Side-chain replacements in a minibinder against a 4'-phosphopantetheinyl transferase domain-containing protein

The target is a 4'-phosphopantetheinyl transferase domain-containing protein from Pseudomonadota, or possibly one domain of it.

Target sequence: MPLPRRARAEPLARAWLAAQLGHDAITLPLSRTGRGRPQLGPPLDDADCSWSHSGEGLLVALGHRLRVGVDLEWLRPRPRAGELARRFFDPREADWLAARPPSTRTDAFIRLWCAKEAVLKAHGRGLSFGLDRLHIVIDDDGEPRLAGCDPALGAPADWQLRQLRPAPGYLGALAWRRPPAAPAA

Starting binder sequence: MKKLTKEEAKELFKKYGLVFDDILVFVYFIKNVIDTPDGIYFRQDFYNKDGDKKTLEILFKNNGEVFAKEL

This is the structural model for those sequences.
């Protein structure tokens, strides 16, 4: 047996995607946009993909006729969570976070962060878009909902969000929507 | 390990993944994943839809073939 070495995230995601799509992994038409978003090309361009690596985890998603985004976060202490939320999140989210019991604030912050990241990844913009241009509400079961957003993201009702708990010590989010129709203007 | 057909590979990852609408989601733990000269190998515990724990070995060969074994 050859000596093992650690796999990198992108080759593993490519192998998994190829298996799901019934395609050869070496020739899979997987590329990156100018902003670095993974993209499937013809003849697989009616599918979309996203992946996220944090800690020891790699979360991979494949959607058909949908735009998808995932984020994965290893649960670690986030001592600056309130400061970051106040500076970069919607003020209502920062207020909501500050109202959480201290023992739950890392979890609460990561839930907001994952949901925002998942939406932005599906949209094809990064953090430069502005995290305060999305308003996430977390229900009592921990499920995120997009309550408001900049019109560049479409309408909040266009978006579906799910909180993921793929393993102990990890949180994630999946966001998806129908692909936008061709622009009218 | 057994060589999977394309359909068998798709069904295996549906079995151990999460499905939302037309979206499949899957999680790896990177520490369980090893590059080899023949491809990418991993061995990981999963839970099926009935809650039973299964250990899954998978090899993604460099040539695109997928081999797997449920333990």
């Amino acid at each position: 047996m050859p000596l093992p070495r650690r796999a990198r995230a992108e080759p593993l995601a490519r192998a998994w995607l190829a298996a799901q799509l019934g395609h050869d992994a070496i020739t899979l038409p997987l590329s990156r946009t100018g902003r670095g978003r993974p993209q499937l090309g013809p003849p697989l361009d009616d599918a979309d993909c996203s992946w996220s690596h944090s800690g020891e985890g790699l979360l991979v998603a494949l959607g058909h006729r949908l735009r998808v985004g995932v984020d994965l976060e290893w649960l670690r202490p986030r001592p600056r969570a309130g400061e970051l939320a106040r500076r970069f999140f919607d003020p209502r989210e920062a207020d909501w976070l500050a109202a959480r019991p201290p023992s739950t604030r890392t979890d609460a912050f990561i839930r907001l962060w994952c949901a925002k990241e998942a939406v932005l990844k599906a949209h094809g913009r990064g953090l430069s878009f502005g995290l305060d241009r999305l308003h996430i509400v977390i229900d009592d079961d921990g499920e995120p909902r997009l309550a408001g957003c900049d019109p560049a993201l479409g309408a909040p009702a266009d978006w579906q969000l799910r909180q993921l708990r793929p393993a102990p010590g990890y949180l994630g989010a999946l966001a998806w929507r129908r692909p936008p129709a061709a622009p009218a203007a | 390990m057994k060589k999977l057909t394309k359909e068998e590979a798709k069904e295996l990852f549906k079995k151990y993944g999460l499905v939302f609408d037309d979206i499949l989601v899957f999680v790896y733990f990177i520490k369980n994943v090893i590059d080899t000269p023949d491809g990418i190998y991993f061995r990981q515990d999963f839970y099926n839809k009935d809650g039973d724990k299964k250990t899954l070995e998978i090899l993604f060969k460099n040539n695109g073939e997928v081999f797997a074994k449920e333990l």

All structures and binding effects here are model predictions, and experiments might show otherwise.

1. With D22P, F29Y and I30W, the binder is predicted to bind much less tightly than the starting sequence, which remains the parent. Proline lacks an amide hydrogen, and the backbone hydrogen bond from position 22 to target H64 disappears. Y29 only grazes target E56, whereas F29 also reaches G57, A167 and Y170. These losses presumably outweigh the new contacts of W30 with target R5, R8, A9 and H53.

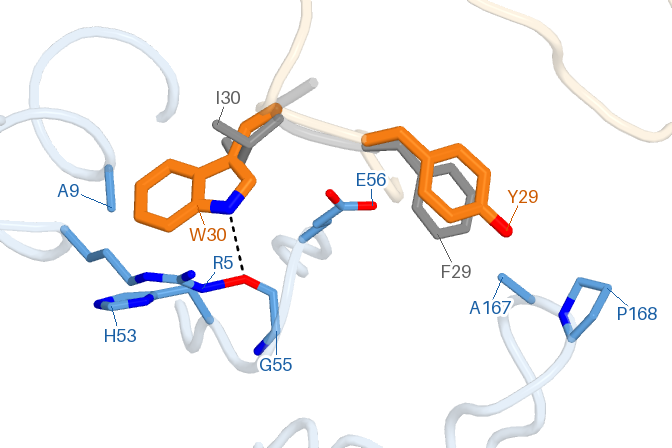
I30W and F29Y near target R5, H53, E56 and A167, with old side chains gray, new ones orange and target residues blue. Here and below, any dashes link polar atoms that lie close in one sampled model; the text follows the consensus of the predictions, so the two can differ.

2. I34P with V66A is a heavy loser for predicted binding. The shorter A66 nearly loses touch with target A19, and binder F13 leaves target W16 and Q20. Position 34 has no steady contact before or after, so any harm from proline is probably indirect, perhaps through distortion of its strand.

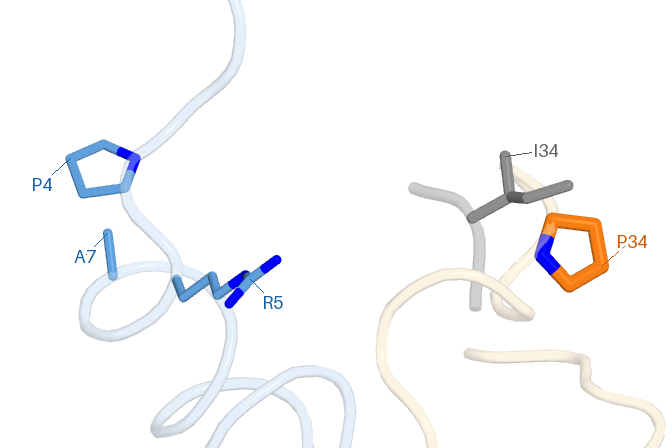
I34P beside target P4, R5 and A7.

3. Judged against the parent sequence, F26Y with G64A confers diminished predicted binding. Y26 keeps the contact with target W16 and the backbone bond to V60. A64 gains target H23, while binder I23 loses target G63. These small differences do not explain the decline.

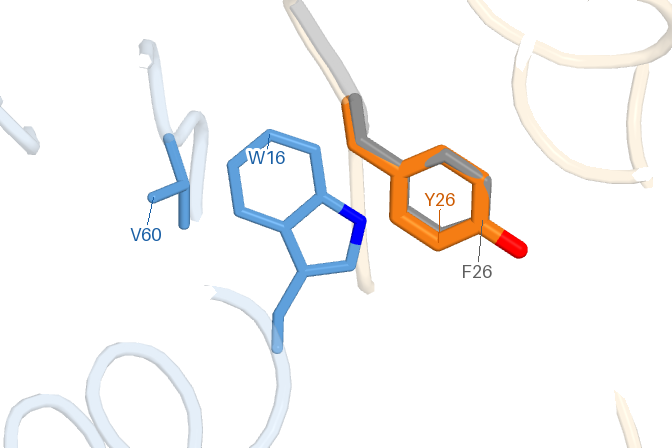
F26Y beside target W16 and V60.

4. Per the model, binding after V25D and D35I moves sharply downward. The candidate cannot be placed reliably on the target. In the parent, strand residue V25 rests against target L59 and L174, while D35 only skims R6, A7 and R8. Burying a carboxylate among leucines is the likelier problem, although the replacements are not tested separately.

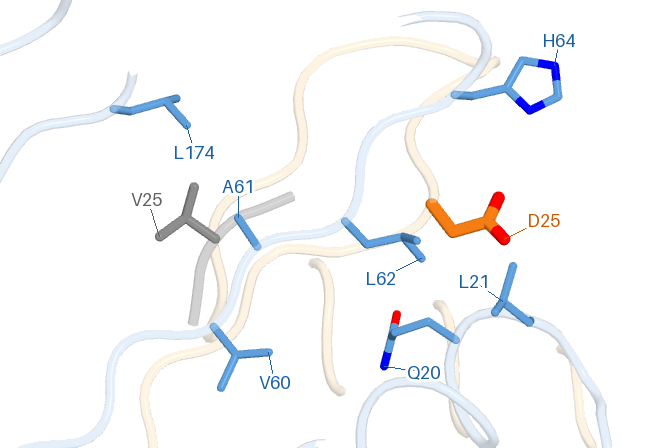
V25D near target V60, A61 and L174, with the candidate laid onto the parent's pose.

5. With D21E and Y28H, the binder is expected to bind less tightly. E21 trades target L66 for a hydrogen bond and contact with W176. H28 keeps target L12 and the backbone bond to L58, but loses tyrosine's packing against W16, L58 and V60. The smaller, more polar ring probably covers this hydrophobic patch less well.

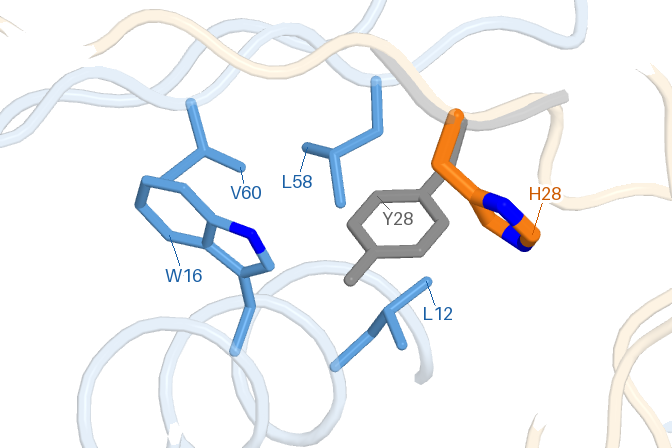
Y28H among target L12, W16, L58 and V60.

6. The combination of V25D, V27S and I30E loses badly in predicted binding, and again no trustworthy pose emerges. In the parent, V25 meets target L59 and L174, V27 meets P166, and I30 meets E56 and L58. All become polar, and E30 may also repel target E56. The recurrence of V25D adds to the suspicion that position 25 needs a nonpolar side chain.

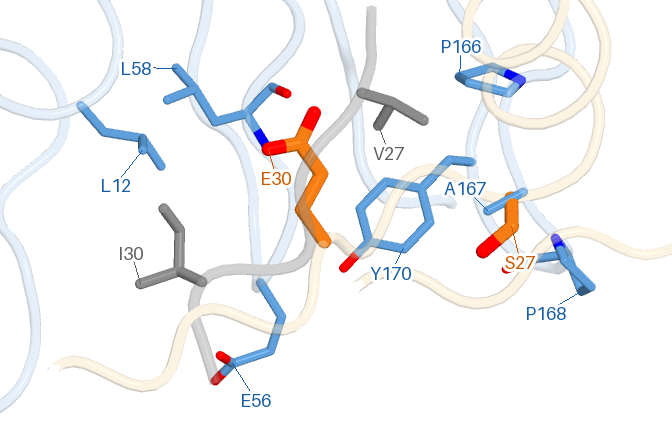
I30E and V27S near target E56, L58 and P166, with the candidate laid onto the parent's pose.

7. Relative to the parent sequence, A9Q with I23V confers improved predicted binding. Q9, on the binder's helix, hydrogen-bonds to target Q20, which alanine scarcely reaches. V23 gives up target G63 and L66 but keeps V68, L174 and W176, so valine seems sufficient for this pocket. Elsewhere, binder Y28 gains a hydrogen bond to the backbone of target L12 and Y47 reaches target A167, while F13 leaves W16 and Q20. Neither replacement can be credited alone, and both pass into the new parent sequence.

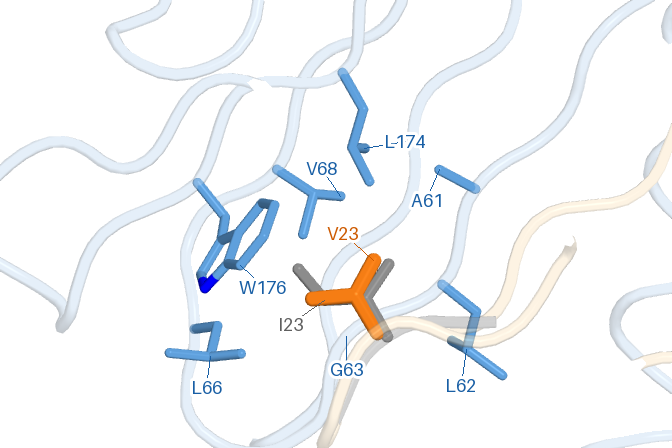
I23V among target G63, L66, V68, L174 and W176.

8. Modelled binding after F26L and Y28M moves downward. Both residues still touch target W16, but their backbone partners change from V60 to L62 for position 26 and from L58 to V60 for position 28. The binder's strand has thus slipped two residues along the target's, and position 28 loses target L12. The slip, more than either side chain's own packing, may account for the decline.

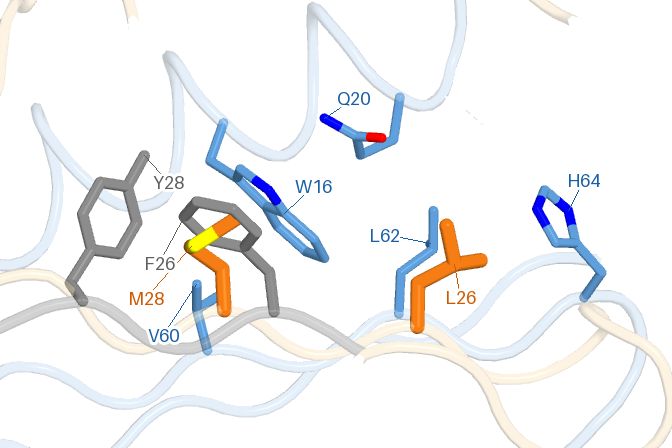
Y28M and F26L near target W16, V60 and L62, with the parent laid onto the new pose.

9. With V25R, Y28F and I30V, the binder is predicted to bind far less tightly. The pose shifts, and R25 leaves target L59 and L174 for W16 and Q20. F28 moves from target L12 and W16 to the region of P166, A167 and Y170, while V30 barely reaches the target. Neighbouring side chains on a strand point opposite ways, so the strand may have rearranged to keep arginine's charge away from the leucines.

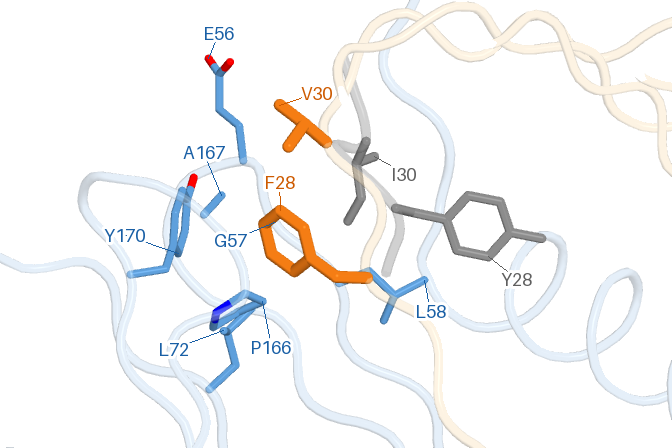
Y28F and I30V near target E56, P166 and Y170, with the parent laid onto the new pose.

10. F20M with Y47H is a loser for computed binding. M20 keeps target R162, L164 and L174 but misses W176, suggesting that a flexible chain fills this site less well than a phenyl ring. H47 also gives up the contacts of Y47 with target A167 and P168, so either replacement could be responsible.

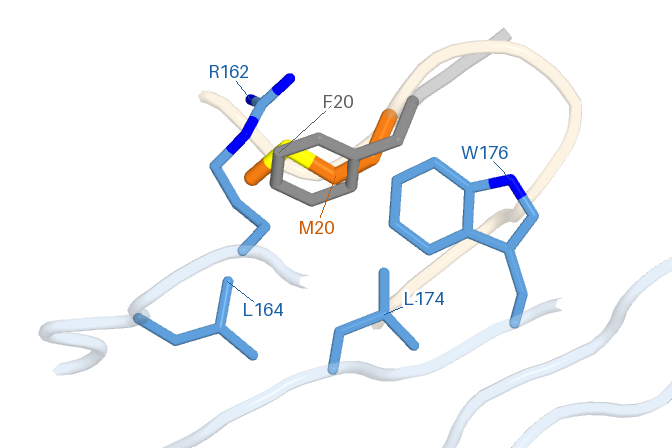
F20M beside target R162, L164, L174 and W176.

11. Judged against the parent sequence, L24M, F26V and I30H confer weaker predicted binding. M24 and V26 preserve their backbone bonds and their contacts with target W16. H30 stays bonded to the backbone of target E56 and touches H53, but loses L12 and L58. Binder V25 also trades target L59 for A61. Poorer hydrophobic packing is a plausible cause, since these backbone pairings hold.

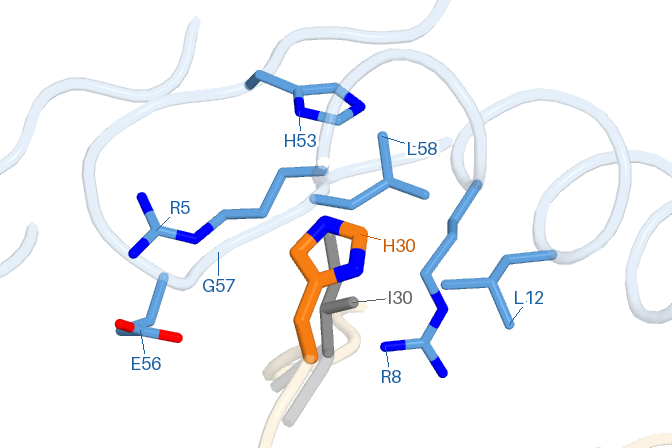
I30H near target L12, H53, E56 and L58.

12. Per the model, binding after D22A, L24G and G64R falls steeply. The binder adopts a different pose, in which A22 has no steady contact and R64 touches target I26. G24 has no side chain to replace leucine against target W16 and Q20, and its backbone pairs with H64 instead of L62. Glycine's flexibility may further loosen the strand.

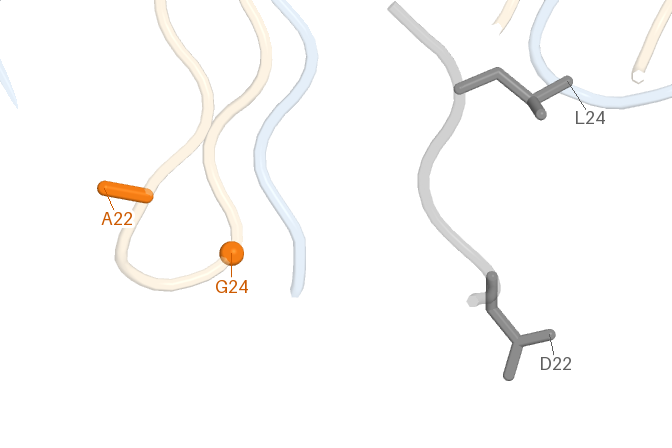
L24G and D22A, with the parent laid onto the new pose and no target residue close enough to draw.

13. With K6P, F20D and F60M, the binder is expected to bind less tightly. D20 abandons target R162, L164, L174 and W176, a largely hydrophobic site that probably suits aspartate poorly despite the arginine. M60 keeps target W16 but loses A19, as a result of either its own shape or nearby adjustments. K6 makes only glancing contact in the parent, so P6 has little to lose directly.

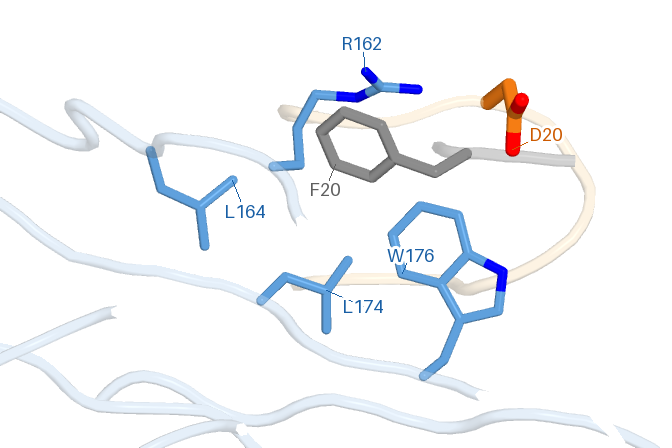
F20D beside target R162, L164, L174 and W176.

14. Together, L24P, F26L and Y28L are a severe loser for predicted binding. P24 loses the backbone bond to target L62 and moves from W16 and Q20 to L66 and W176. L26 and L28 pair with target L62 and V60, repeating the slip in candidate 8, which also carries F26L. Proline's missing amide hydrogen probably compounds the disruption.

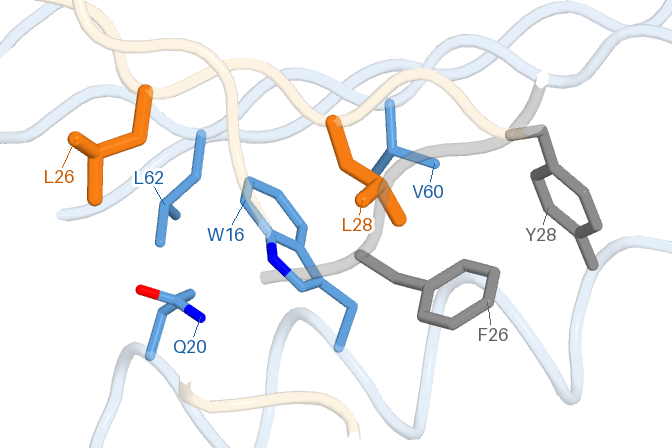
Y28L and F26L near target W16, V60 and L62, with the parent laid onto the new pose.

15. Relative to the parent sequence, V33Q, I34W and N62I confer greatly diminished predicted binding. The polar Q33 only brushes target L12, against which valine sits firmly, and W34 finds no steady partner. I62 keeps target I26 but loses the backbone bond to A25. Binder I30 and Y28 also lose interactions with target L12, so poorer coverage of that leucine may contribute.

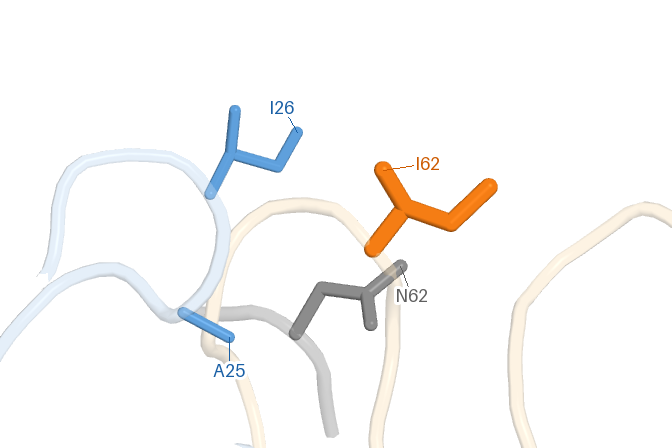
N62I beside target A25 and I26.

16. Computed binding after V23S, F26W and V27A moves far downward. S23 vacates the pocket of target V68, L174 and W176, and A27 loses P166. The pose shifts, with W26 pairing to target L62 rather than V60, and binder positions 24 and 26 both leaving target W16. Smaller side chains on one face of the strand and a bulkier one on the other plausibly spoil its fit.

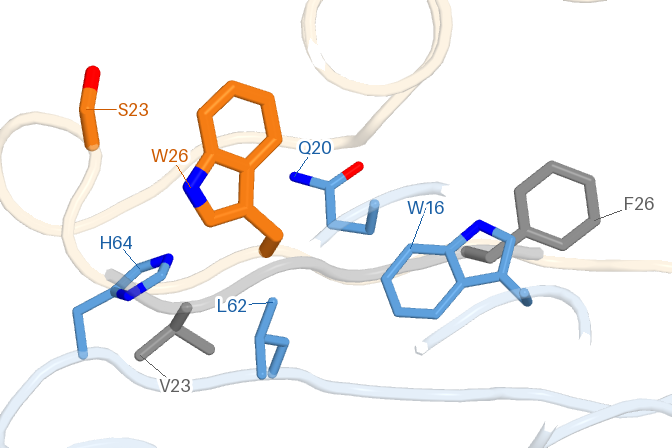
F26W and V23S near target W16, L62 and H64, with the parent laid onto the new pose.

17. With F20P and L24P, the binder is predicted to bind much less tightly. P20 loses the whole site around target L164 and L174. As in candidate 14, P24 gives up the backbone bond to target L62 and moves to L66 and W176, and the shifted pose takes binder V23 away from target V68. Proline appears ill suited to these strand positions.

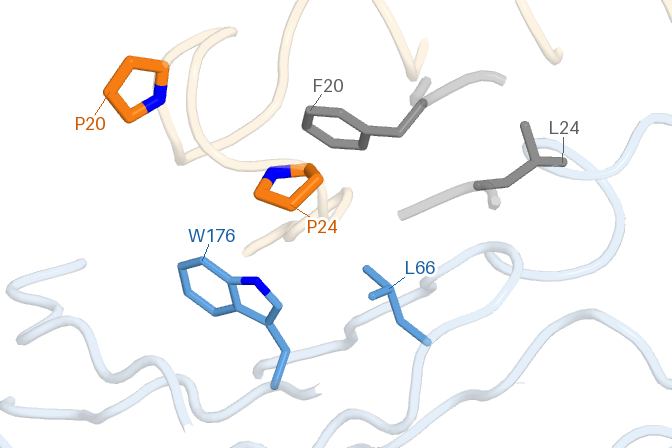
L24P and F20P near target L66 and W176, with the parent laid onto the new pose.

18. Y28M, V33A and D35E together are a winner for predicted binding, and all are carried forward. M28 touches target L12 and W16 and keeps the backbone bond to L58, so methionine need not cause the slip of candidate 8. A33 retains target L12 and adds a backbone bond to A7. Whereas D35 has no steady contact, E35 forms a backbone bond to target R5 and a salt bridge with R8. Binder F13 also regains target W16 and Q20. Securing the target's N-terminal loop probably helps, although no replacement is isolated.

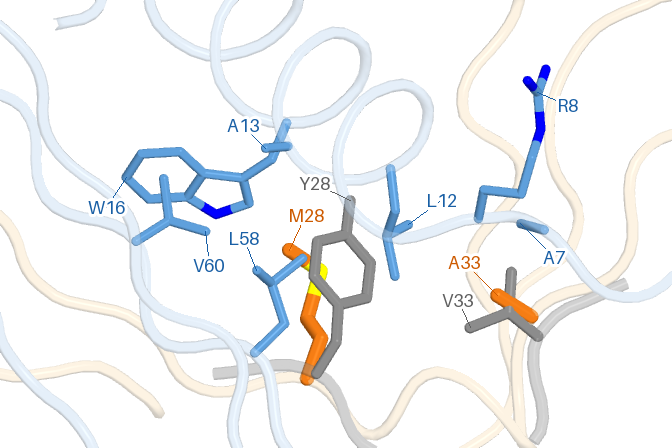
Y28M and V33A near target A7, L12, W16 and L58.

Candidate 18 is the best overall. It carries A9Q, I23V, Y28M, V33A and D35E, has a confidently modelled interface, and is predicted to bind far better than the starting binder.

Final binder sequence: MKKLTKEEQKELFKKYGLVFDDVLVFVMFIKNAIETPDGIYFRQDFYNKDGDKKTLEILFKNNGEVFAKEL

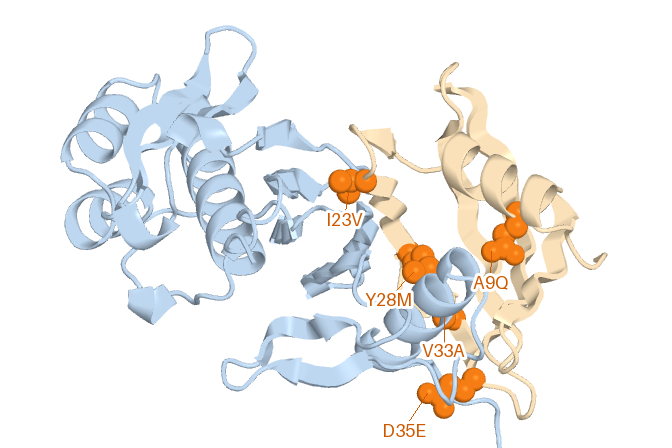
The final complex, with the target pale blue, the binder pale orange and side chains that differ from the start as orange spheres.

The predictions favor a binder strand that extends the target's sheet, with positions 22, 24, 26, 28 and 30 bonded to the backbones of target H64, L62, V60, L58 and E56. Both faces of this strand favor hydrophobic side chains. On one, binder V23, V25, V27 and F29, joined by F20, cover target V68, L59, L174, W176, P166 and Y170. On the other, binder L24, F26 and M28, supported by F13 and F60, cover target W16 and its neighbours, while I30 meets L58.

At the edges, the favored combination has binder Q9 hydrogen-bonding near target A19 and Q20, a small nonpolar residue at 33 against target L12, and glutamate at 35 reaching target R8. Judging from combined replacements, the predictions disfavor charge at binder positions 20 and 25, proline or glycine in the pairing strand, polar residues in place of its hydrophobic ones, and changes that move it out of register.